# Nanobody substitutions against PyrR

The target is the bifunctional pyr operon transcriptional regulator/uracil phosphoribosyltransferase PyrR from Myxococcia.

Target sequence, possibly a single domain: MLDRTDLDQVLRSLADEVLALPWPHDPATFPWLVGIRSGGVAVAEELAAMLTVALGFAPQVGALDITLYRDDMWLKGPRAAEGQTALPGDLTGRRVVLVDDVLYTGRTVRAALNALVDFGRPRAVALAVLLDRGGRELPIAADAVGHVLAVPPGDKIQVRCDARGRLHSVVQVPVDAGSPAKVVSP

Starting nanobody (VHH), numbered sequentially along the chain: DVQLVESGGGSVQAGGSLRLSCAASGRSLRIISAAWFRQAPGKEREFVVAIRLSGGIISYADSVKGRFTISVDNAKDTVYLQMNSLKPEDTAVYYCAAQILLIEDGTASIYWGLGTQVTVSS

A model of the two together, with the target as the first chain:
């Protein structure tokens, strides 16, 4: 669906939208980029690299595990831990850009917002997503979007990484691909 | 390293009560959030209750609301589950999960206990 060349353009567009946020661009006050595990962390790291070129300093990057905050936990319980939360420090008074790979229903973002408050009280939170596929079930919108996709209901979008953990491609998995495997929504 | 150990399980007749404990031990730590899950034989693990200490937010599964109460004592690094008005369908292995900040490392991860059996007879 998208190759690495397409992703370079999408990441550049996302970085431009983050820079357009009405926030200061100095090292002491620039927002921390917090990737939602698992797919959002790679996006946050590559976004930070693009922003470093524009800013002349590296934004701080964190990772947020939301396993205990997901709505669908009520139905199935958690799987093995996906990773750990690692933040640059206390979020209190900090501006944060939450970063995810795909915005769909908004439920992942809601879980991430709930998780953030356990690590401090941010001054403000913006949402940056690599891809917006529509299909919202909650009143949640991104402040920065890399690219908008039209995706049939039920189809899955996967952002794939290479062996080094960098973004490689985006694929669409149709709901009736002939697989008996369970469909897991983000 | 960090370990979670559940205790307080056992057998009780319907209408009875049990109190489960889940003690965190190891390095200097702080419990940030915690949850209880349960798994009956032949069924998938299901959510029971979660607590987020920031803001004091508690979420209960509908099947246990009003009967179960979660609490956390960070002075003892322990999570509790008070279970009242127990029913035979509450029979399961109960698992504690907690998001724990390792104070020296500045990182937070999810840890799981090994489970404790609760059996409720008719």
């Amino acid at each position: 669906m998208l190759d690495r060349t397409d992703l370079d353009q999408v990441l550049r567009s996302l970085a431009d939208e983050v820079l357009a946020l009405p926030w200061p661009h100095d090292p002491a006050t620039f927002p921390w980029l917090v990737g939602i595990r698992s797919g959002g962390v790679a996006v946050a790291e590559e976004l930070a690299a693009m922003l470093t070129v524009a800013l002349g300093f590296a934004p701080q990057v964190g990772a947020l595990d939301i396993t205990l905050y997901r709505d669908d936990m009520w139905l199935k319980g958690p799987r093995a831990a996906e990773g750990q939360t690692a933040l640059p420090g206390d979020l209190t008074g900090r501006r944060v850009v939450l970063v995810d790979d795909v915005l769909y229903t908004g439920r992942t973002v809601r879980a991430a917002l709930n998780a953030l408050v356990d690590f401090g009280r941010p001054r403000a939170v913006a949402l940056a997503v690599l891809l917006d596929r529509g299909g919202r079930e909650l009143p949640i919108a991104a402040d920065a979007v890399g690219h908008v996709l039209a995706v049939p209901p039920g189809d899955k979008i996967q952002v794939r990484c290479d062996a080094r953990g960098r973004l490689h491609s985006v694929v669409q998995v149709p709901v009736d691909a002939g697989s008996p495997a369970k469909v897991v929504s983000p | 390293d960090v370990q979670l150990v559940e205790s307080g399980g056992g057998s009780v007749q319907a209408g009875g009560s049990l109190r489960l404990s889940c003690a965190a031990s190891g390095r200097s730590l702080r419990i940030i959030s915690a949850a209880w899950f349960r798994q009956a034989p032949g069924k998938e693990r299901e959510f029971v209750v979660a607590i987020r200490l920031s803001g004091g937010i508690i979420s209960y599964a509908d099947s246990v609301k009003g009967r179960f109460t979660i609490s956390v004592d960070n002075a003892k690094d322990t999570v509790y589950l008070q279970m009242n008005s127990l029913k035979p369908e509450d029979t399961a292995v109960y698992y504690c999960a907690a998001q724990i900040l390792l104070i020296e490392d500045g990182t937070a991860s999810i840890y799981w206990g090994l489970g404790t059996q609760v059996t409720v007879s008719s």

All structures and substitution effects described here are computational predictions, not measurements.

## Step 1: p.Thr107Pro + p.Ser109Asp

What do proline and aspartate do in the binder's CDR3?

Prediction: The variant underperforms the starting design in silico. Proline restricts the backbone and aspartate adds negative charge, but neither design is placed reliably on the target, so contacts cannot explain the result. The start remains the reference, the design on which the next step builds.

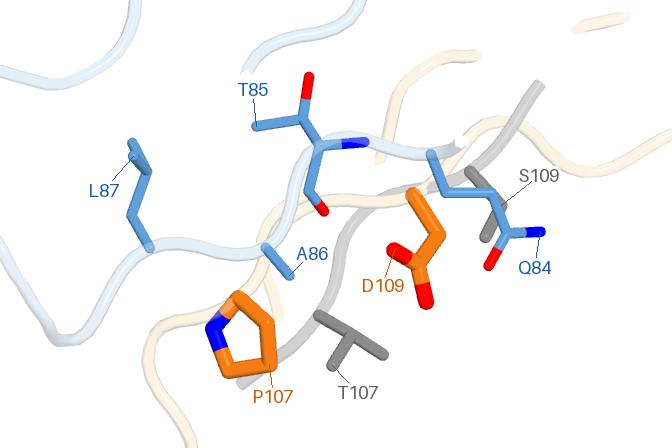
Close-up of p.Thr107Pro + p.Ser109Asp, with old side chains in gray, new ones in orange and target Gln84 to Leu87 in blue. These views use one predicted model apiece and draw its polar contacts as dashes; a bond that most other predictions lack is treated as absent in the text.

## Step 2: p.Ile32Thr + p.Arg52Lys + p.Thr107Phe

How does one substitution in each CDR fare?

Prediction: In silico, it underperforms the reference. CDR1 becomes more polar, CDR2 keeps its charge and CDR3 gains an aromatic ring. The binding mode stays uncertain, offering no explanation, and the changes are dropped.

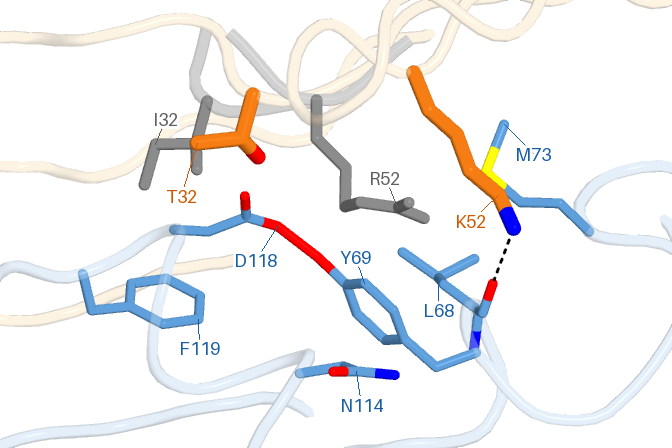
p.Arg52Lys + p.Ile32Thr with target Tyr69, Asn114, Asp118 and Phe119.

## Step 3: p.Thr107Pro + p.Ala108Pro

What follows from adjacent prolines in CDR3?

Prediction: The pair underperforms in silico and is discarded. Each proline stiffens the loop and removes a backbone hydrogen-bond donor, but there is no dependable complex in which to trace the effect.

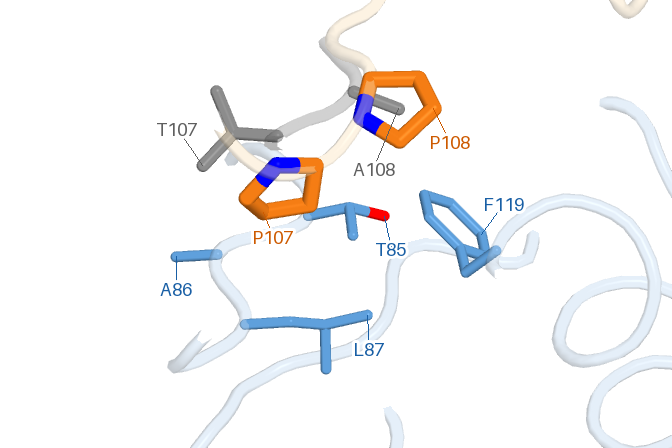
p.Thr107Pro + p.Ala108Pro with target Thr85 to Leu87 and Phe119, the old binder laid onto the new pose.

## Step 4: p.Ser54Lys + p.Gln99Tyr

What happens with lysine in CDR2 and tyrosine in CDR3?

Prediction: This design outperforms the reference in silico by a wide margin. A defined complex now appears. Binder Tyr99 rests against target Leu68, Tyr69 and Phe119 and hydrogen-bonds to Thr85. Binder Lys54 lies against target Val117 and hydrogen-bonds to its backbone.

Tyrosine plausibly suits its site by offering a ring to the hydrophobic cluster and a hydroxyl to the polar edge, although the two substitutions cannot be credited separately. Both carry forward in the new reference.

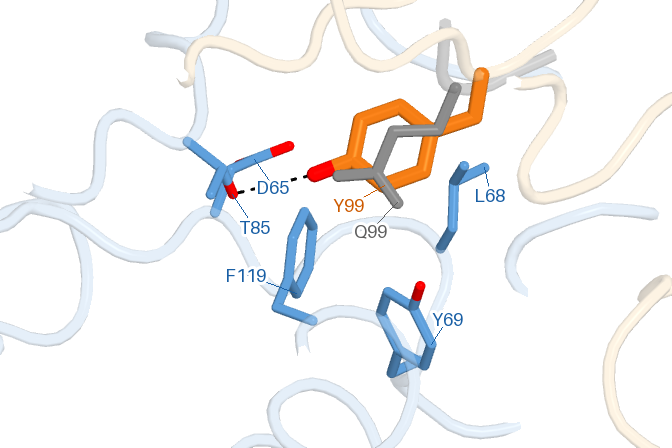
p.Gln99Tyr with target Leu68, Tyr69, Thr85 and Phe119.

## Step 5: p.Arg52Gln + p.Tyr99Val

How do glutamine in CDR2 and valine in CDR3 compare?

Prediction: They underperform heavily in silico and are dropped. In the reference, binder Arg52 forms a salt bridge with target Asp118 and hydrogen-bonds to the side chain and backbone of Asn114. Glutamine lacks the charge, while valine lacks the reach and hydroxyl of binder Tyr99. Either loss could explain why the variant has no reliable placement.

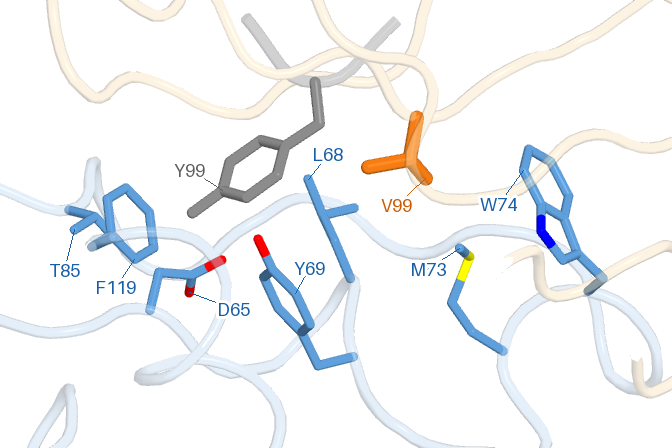
p.Tyr99Val with target Leu68, Tyr69, Thr85 and Phe119.

## Step 6: p.Ala35Phe + p.Ala108Gln

What is the effect of enlarging two binder alanines?

Prediction: The variant greatly underperforms in silico, so the reference stands. Binder Ala35 in CDR1 sits against target Trp74, and binder Ala108 in CDR3 touches target Phe119 while sharing a backbone hydrogen bond with Thr85. The larger residues may crowd these close contacts, but the new complex is too uncertain to show it.

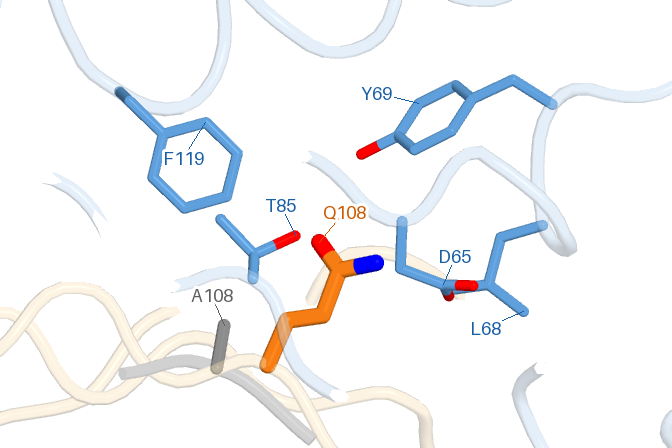
p.Ala108Gln with target Leu68, Tyr69, Thr85 and Phe119.

## Step 7: p.Gly106Ala + p.Ser109Pro

How does CDR3 respond to alanine and proline?

Prediction: In silico, the design underperforms by a large margin and is set aside. In the reference, binder Gly106 pairs backbone to backbone with target Leu87, and binder Ser109 hydrogen-bonds to target Gln84. The variant has no clear binding mode. Proline removes the serine hydroxyl and may distort this stretch, though its effect is not isolated.

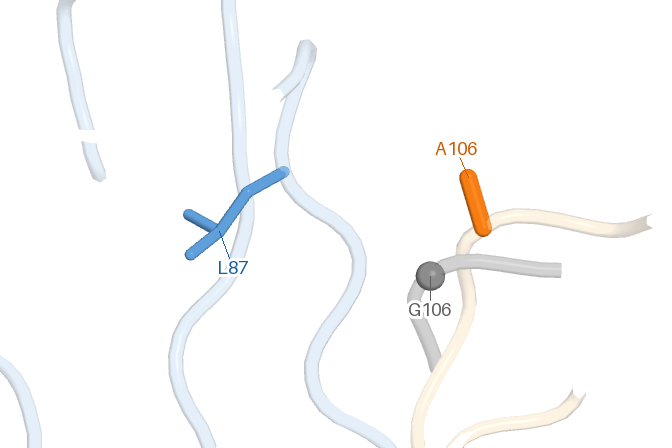
p.Gly106Ala with target Leu87.

## Step 8: p.Arg52Asn + p.Tyr99Asp + p.Leu101Ile

What comes of asparagine in CDR2 with aspartate and isoleucine in CDR3?

Prediction: The combination underperforms severely in silico and is not kept. Its placement on the target is unresolved. Asparagine cannot form the salt bridge to target Asp118, and aspartate would put a charge where binder Tyr99 meets hydrophobic side chains. Both seem likelier causes than altering binder Leu101, which only grazes target Phe119.

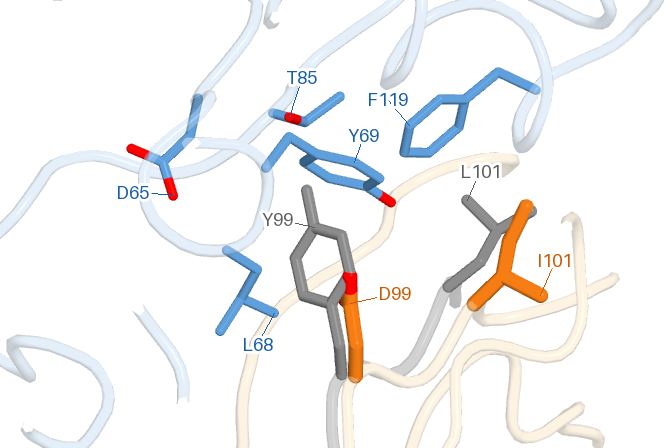
p.Tyr99Asp + p.Leu101Ile with target Leu68, Tyr69 and Phe119, the variant laid onto the earlier design's pose.

## Step 9: p.Ala34Thr + p.Ala35Thr

What do two neighbouring threonines do in CDR1?

Prediction: They strongly underperform the reference in silico and are discarded. Binder Ala34 brushes target Trp74, while binder Ala35 rests more fully against it. Branched, polar side chains may fit poorly here or disturb the nanobody's own packing, but no trustworthy complex remains to settle the matter.

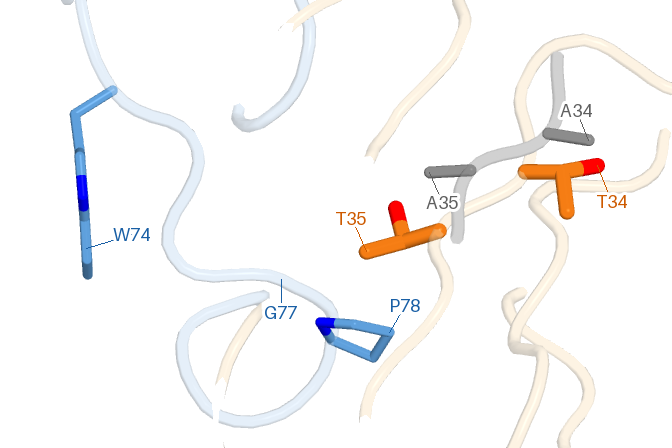
p.Ala35Thr + p.Ala34Thr with target Trp74, Gly77 and Pro78.

## Step 10: p.Ala35Val + p.Arg52Asn + p.Gly106Trp

How do larger residues in CDR1 and CDR3 combine with a shorter one in CDR2?

Prediction: This variant underperforms in silico, and the reference stays. The complex remains defined. Binder Trp106 keeps the backbone bond to target Leu87 and adds packing against Gly89, Asp90 and Phe119.

However, binder Asn52 makes only a hydrogen bond to target Asp118, without the salt bridge or the bonds to Asn114. Binder Val35 skims target Met73 instead of resting on Trp74, and binder framework residue Phe37 loses its contact with that tryptophan too. These losses appear to outweigh the added packing.

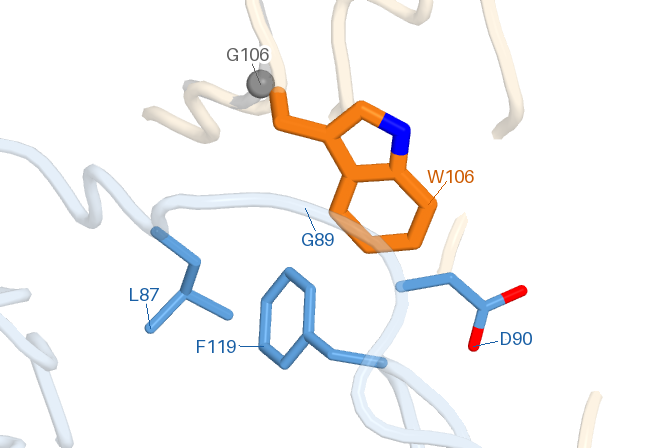
p.Gly106Trp with target Leu87, Gly89, Asp90 and Phe119.

## Step 11: p.Ile32Arg + p.Ala50Met + p.Thr107Ser

What results from arginine in CDR1, methionine in CDR2 and serine in CDR3?

Prediction: The set underperforms sharply in silico and is dropped. In the reference, binder Ile32 lies against target Asp118 and Phe119, binder Ala50 against target Trp74, and binder Thr107 against target Gln84 and Ala86. Arginine could in principle pair with the aspartate, yet no convincing complex forms. Lost hydrophobic packing or crowding by methionine may contribute.

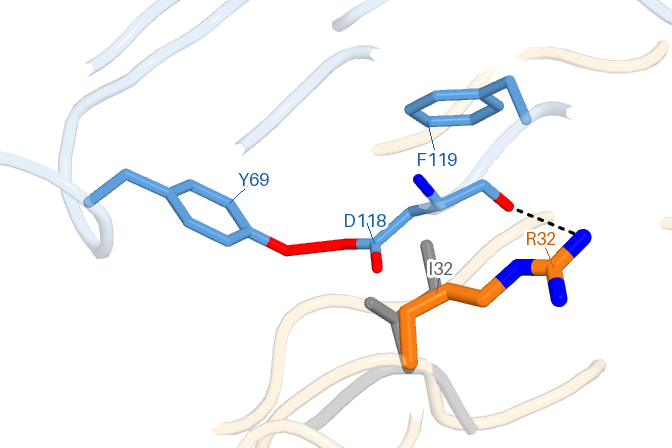
p.Ile32Arg with target Tyr69, Asp118 and Phe119.

## Step 12: p.Tyr99His + p.Gly106Asp + p.Ser109Arg

How does CDR3 fare with histidine and two opposite charges?

Prediction: It underperforms in silico by a long way, leaving the reference unchanged. The variant cannot be positioned with confidence. Histidine is smaller and more polar than tyrosine and may cover target Leu68, Tyr69 and Phe119 less well. The other substitutions alter residues that hydrogen-bond to target Leu87 and Gln84, so the cause may be shared.

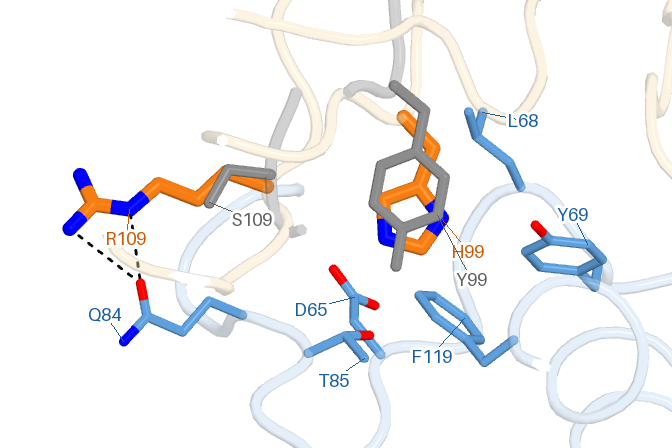
p.Tyr99His + p.Ser109Arg with target Leu68, Tyr69, Gln84, Thr85 and Phe119.

## Step 13: p.Ala35Ser + p.Gly106Ser

What does serine do in both CDR1 and CDR3?

Prediction: The variant roughly matches the reference in silico. Binder Ser106 retains the backbone bond to target Leu87 and adds packing against Leu87 and Gly89. Binder Ser35 only lightly touches target Trp74 and Pro78, and that tryptophan loses contact with binder Phe37 while gaining it with binder Arg52. These small residues seem tolerated, perhaps with gains offsetting losses, but neither is carried forward.

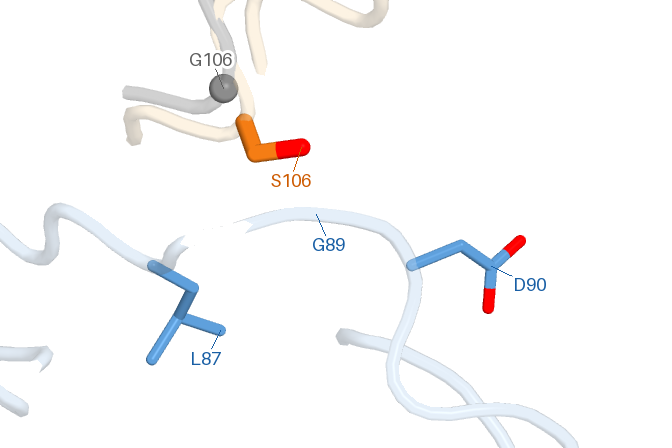
p.Gly106Ser with target Leu87, Gly89 and Asp90.

## Step 14: p.Arg30Lys + p.Arg52Lys + p.Tyr99Arg

What if two binder arginines become lysines and CDR3 gains an arginine?

Prediction: In silico, this design greatly underperforms and is not retained. In the reference, binder Arg30 in CDR1 hydrogen-bonds to the backbone of target Asp118, whose side chain pairs with binder Arg52. Lysine keeps the charge but lacks arginine's planar array of donors, and binder Arg99 would bring charge to the hydrophobic cluster. Any of these could account for the variant's uncertain placement.

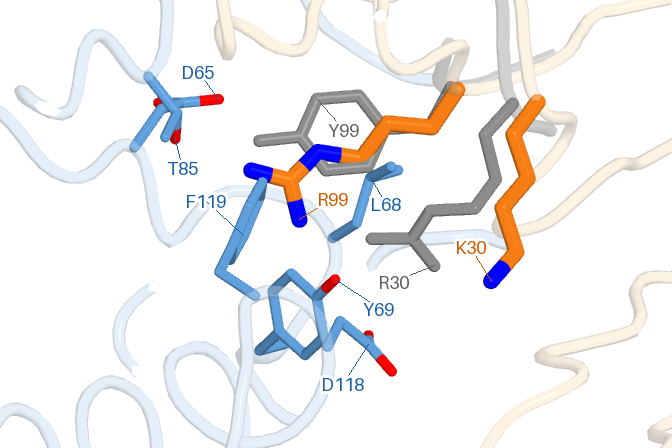
p.Tyr99Arg + p.Arg30Lys with target Leu68, Tyr69, Asp118 and Phe119, the variant laid onto the earlier design's pose.

## Step 15: p.Ile32Leu + p.Ala35Val + p.Ala108Gln

How do two aliphatic swaps in CDR1 combine with glutamine in CDR3?

Prediction: Together they underperform heavily in silico and are discarded. The original residues contact target Asp118, Phe119, Trp74 and Thr85, whereas the variant has no dependable binding mode. Binder Val35 is compatible with a defined complex in step 10, and binder Gln108 also features in the large drop of step 6. That casts suspicion on the glutamine without isolating it.

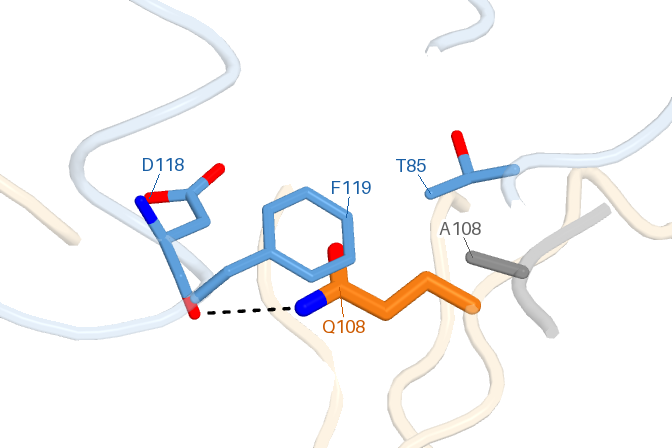
p.Ala108Gln with target Thr85, Asp118 and Phe119.

## Step 16: p.Lys54Leu + p.Ile103Leu + p.Thr107Lys

What follows from leucine in CDR2 with leucine and lysine in CDR3?

Prediction: The variant outperforms the reference in silico. Binder Leu54 still lies against target Val117, though the hydrogen bond to its backbone is gone. Binder Lys107 meets target Gln84 and Ala86 just as threonine does, and binder residue 103 has no consistent target contact in either form.

Leucine may be a better hydrophobic partner for valine, but the contacts do not clearly explain the gain. All three substitutions enter the new reference.

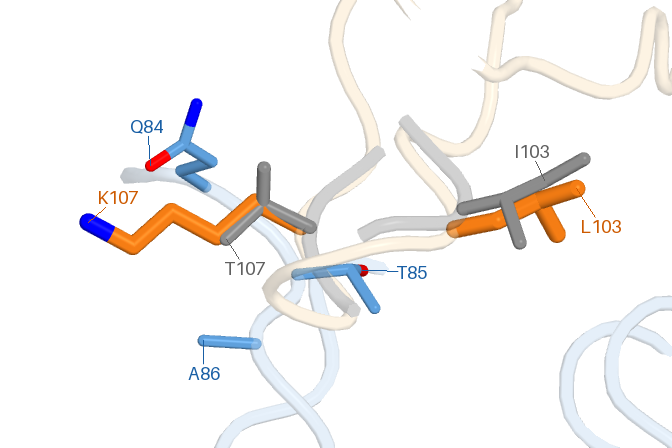
p.Thr107Lys + p.Ile103Leu with target Gln84, Thr85 and Ala86.

## Step 17: p.Ala35Lys + p.Arg52Lys

What is the effect of lysine in both CDR1 and CDR2?

Prediction: By a wide margin, the pair underperforms in silico and is dropped. No reliable complex emerges. A long, charged residue probably fits poorly where binder Ala35 meets target Trp74, and lysine may not bridge target Asn114 and Asp118 as binder Arg52 does.

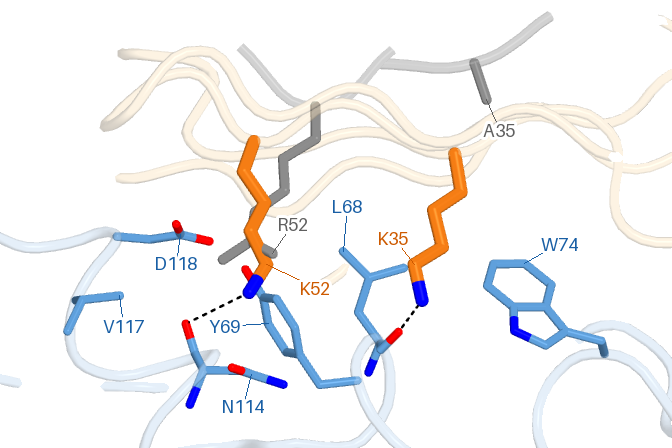
p.Arg52Lys + p.Ala35Lys with target Trp74, Asn114, Val117 and Asp118.

## Step 18: p.Ile32Leu + p.Tyr99Gln

How does leucine in CDR1 fare alongside the original glutamine in CDR3?

Prediction: The design underperforms severely in silico, and the reference holds. The binding mode becomes uncertain, as it is in the starting design. This fits a need for the tyrosine ring against target Leu68, Tyr69 and Phe119, although binder Leu32 may also upset packing against target Asp118 and Phe119.

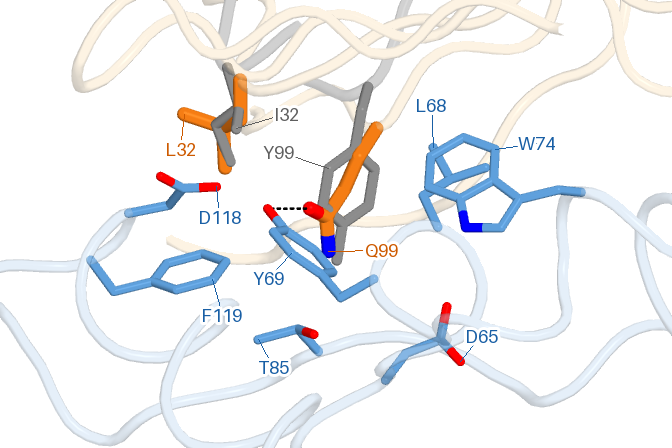
p.Tyr99Gln + p.Ile32Leu with target Leu68, Tyr69, Thr85, Asp118 and Phe119.

## Final design: p.Ser54Leu + p.Gln99Tyr + p.Ile103Leu + p.Thr107Lys

The best design overall comes from step 16. It far outperforms the start in silico, and its interface is predicted with moderate confidence.

Final sequence: DVQLVESGGGSVQAGGSLRLSCAASGRSLRIISAAWFRQAPGKEREFVVAIRLLGGIISYADSVKGRFTISVDNAKDTVYLQMNSLKPEDTAVYYCAAYILLLEDGKASIYWGLGTQVTVSS

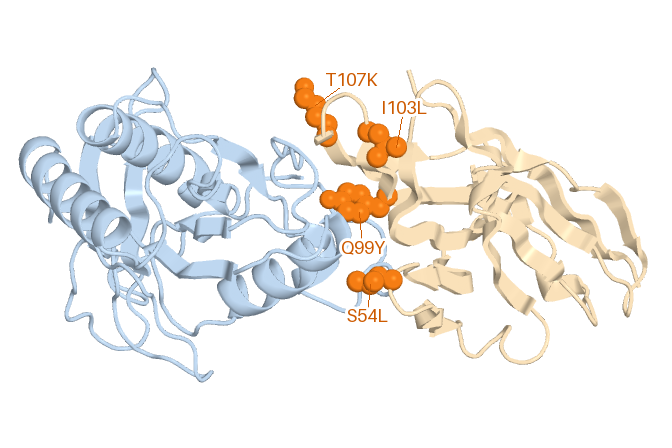
The whole final complex, with the target in pale blue, the binder in pale orange and side chains that differ from the start as orange spheres.

## What this target wants from a binder

The predictions favor tyrosine at binder position 99, with its ring against target Leu68, Tyr69 and Phe119 and a hydrogen bond to Thr85. Binder Ile32, Leu101 and Ala108 add nonpolar packing around target Phe119. They also favor arginine at binder position 52 to engage target Asn114 and Asp118, supported by binder Arg30 on the aspartate's backbone and binder Leu54 against target Val117.

Target Trp74 appears to need room and a mostly nonpolar surround. The binder supplies small residues at Ala35, Ala50 and Ala97, larger hydrophobic ones at Ile110 and framework Phe37 and Phe47, and a hydrogen bond from Ser33.

Binder residues 106 to 109 run along target Gln84 to Leu87, with backbone hydrogen bonds from binder Gly106 and Ala108 and a further hydrogen bond from Ser109. Some side chains here have more latitude: the backbone bond at 106 survives with serine or tryptophan, and threonine and lysine make the same contacts at 107.

The predictions disfavor designs that replace binder Tyr99, Arg52 or Ile32, put anything larger than serine at 35, enlarge Ala50 or Ala108, or introduce proline at 107 to 109. Because every step combines substitutions, each of these preferences is an inference from the overall pattern.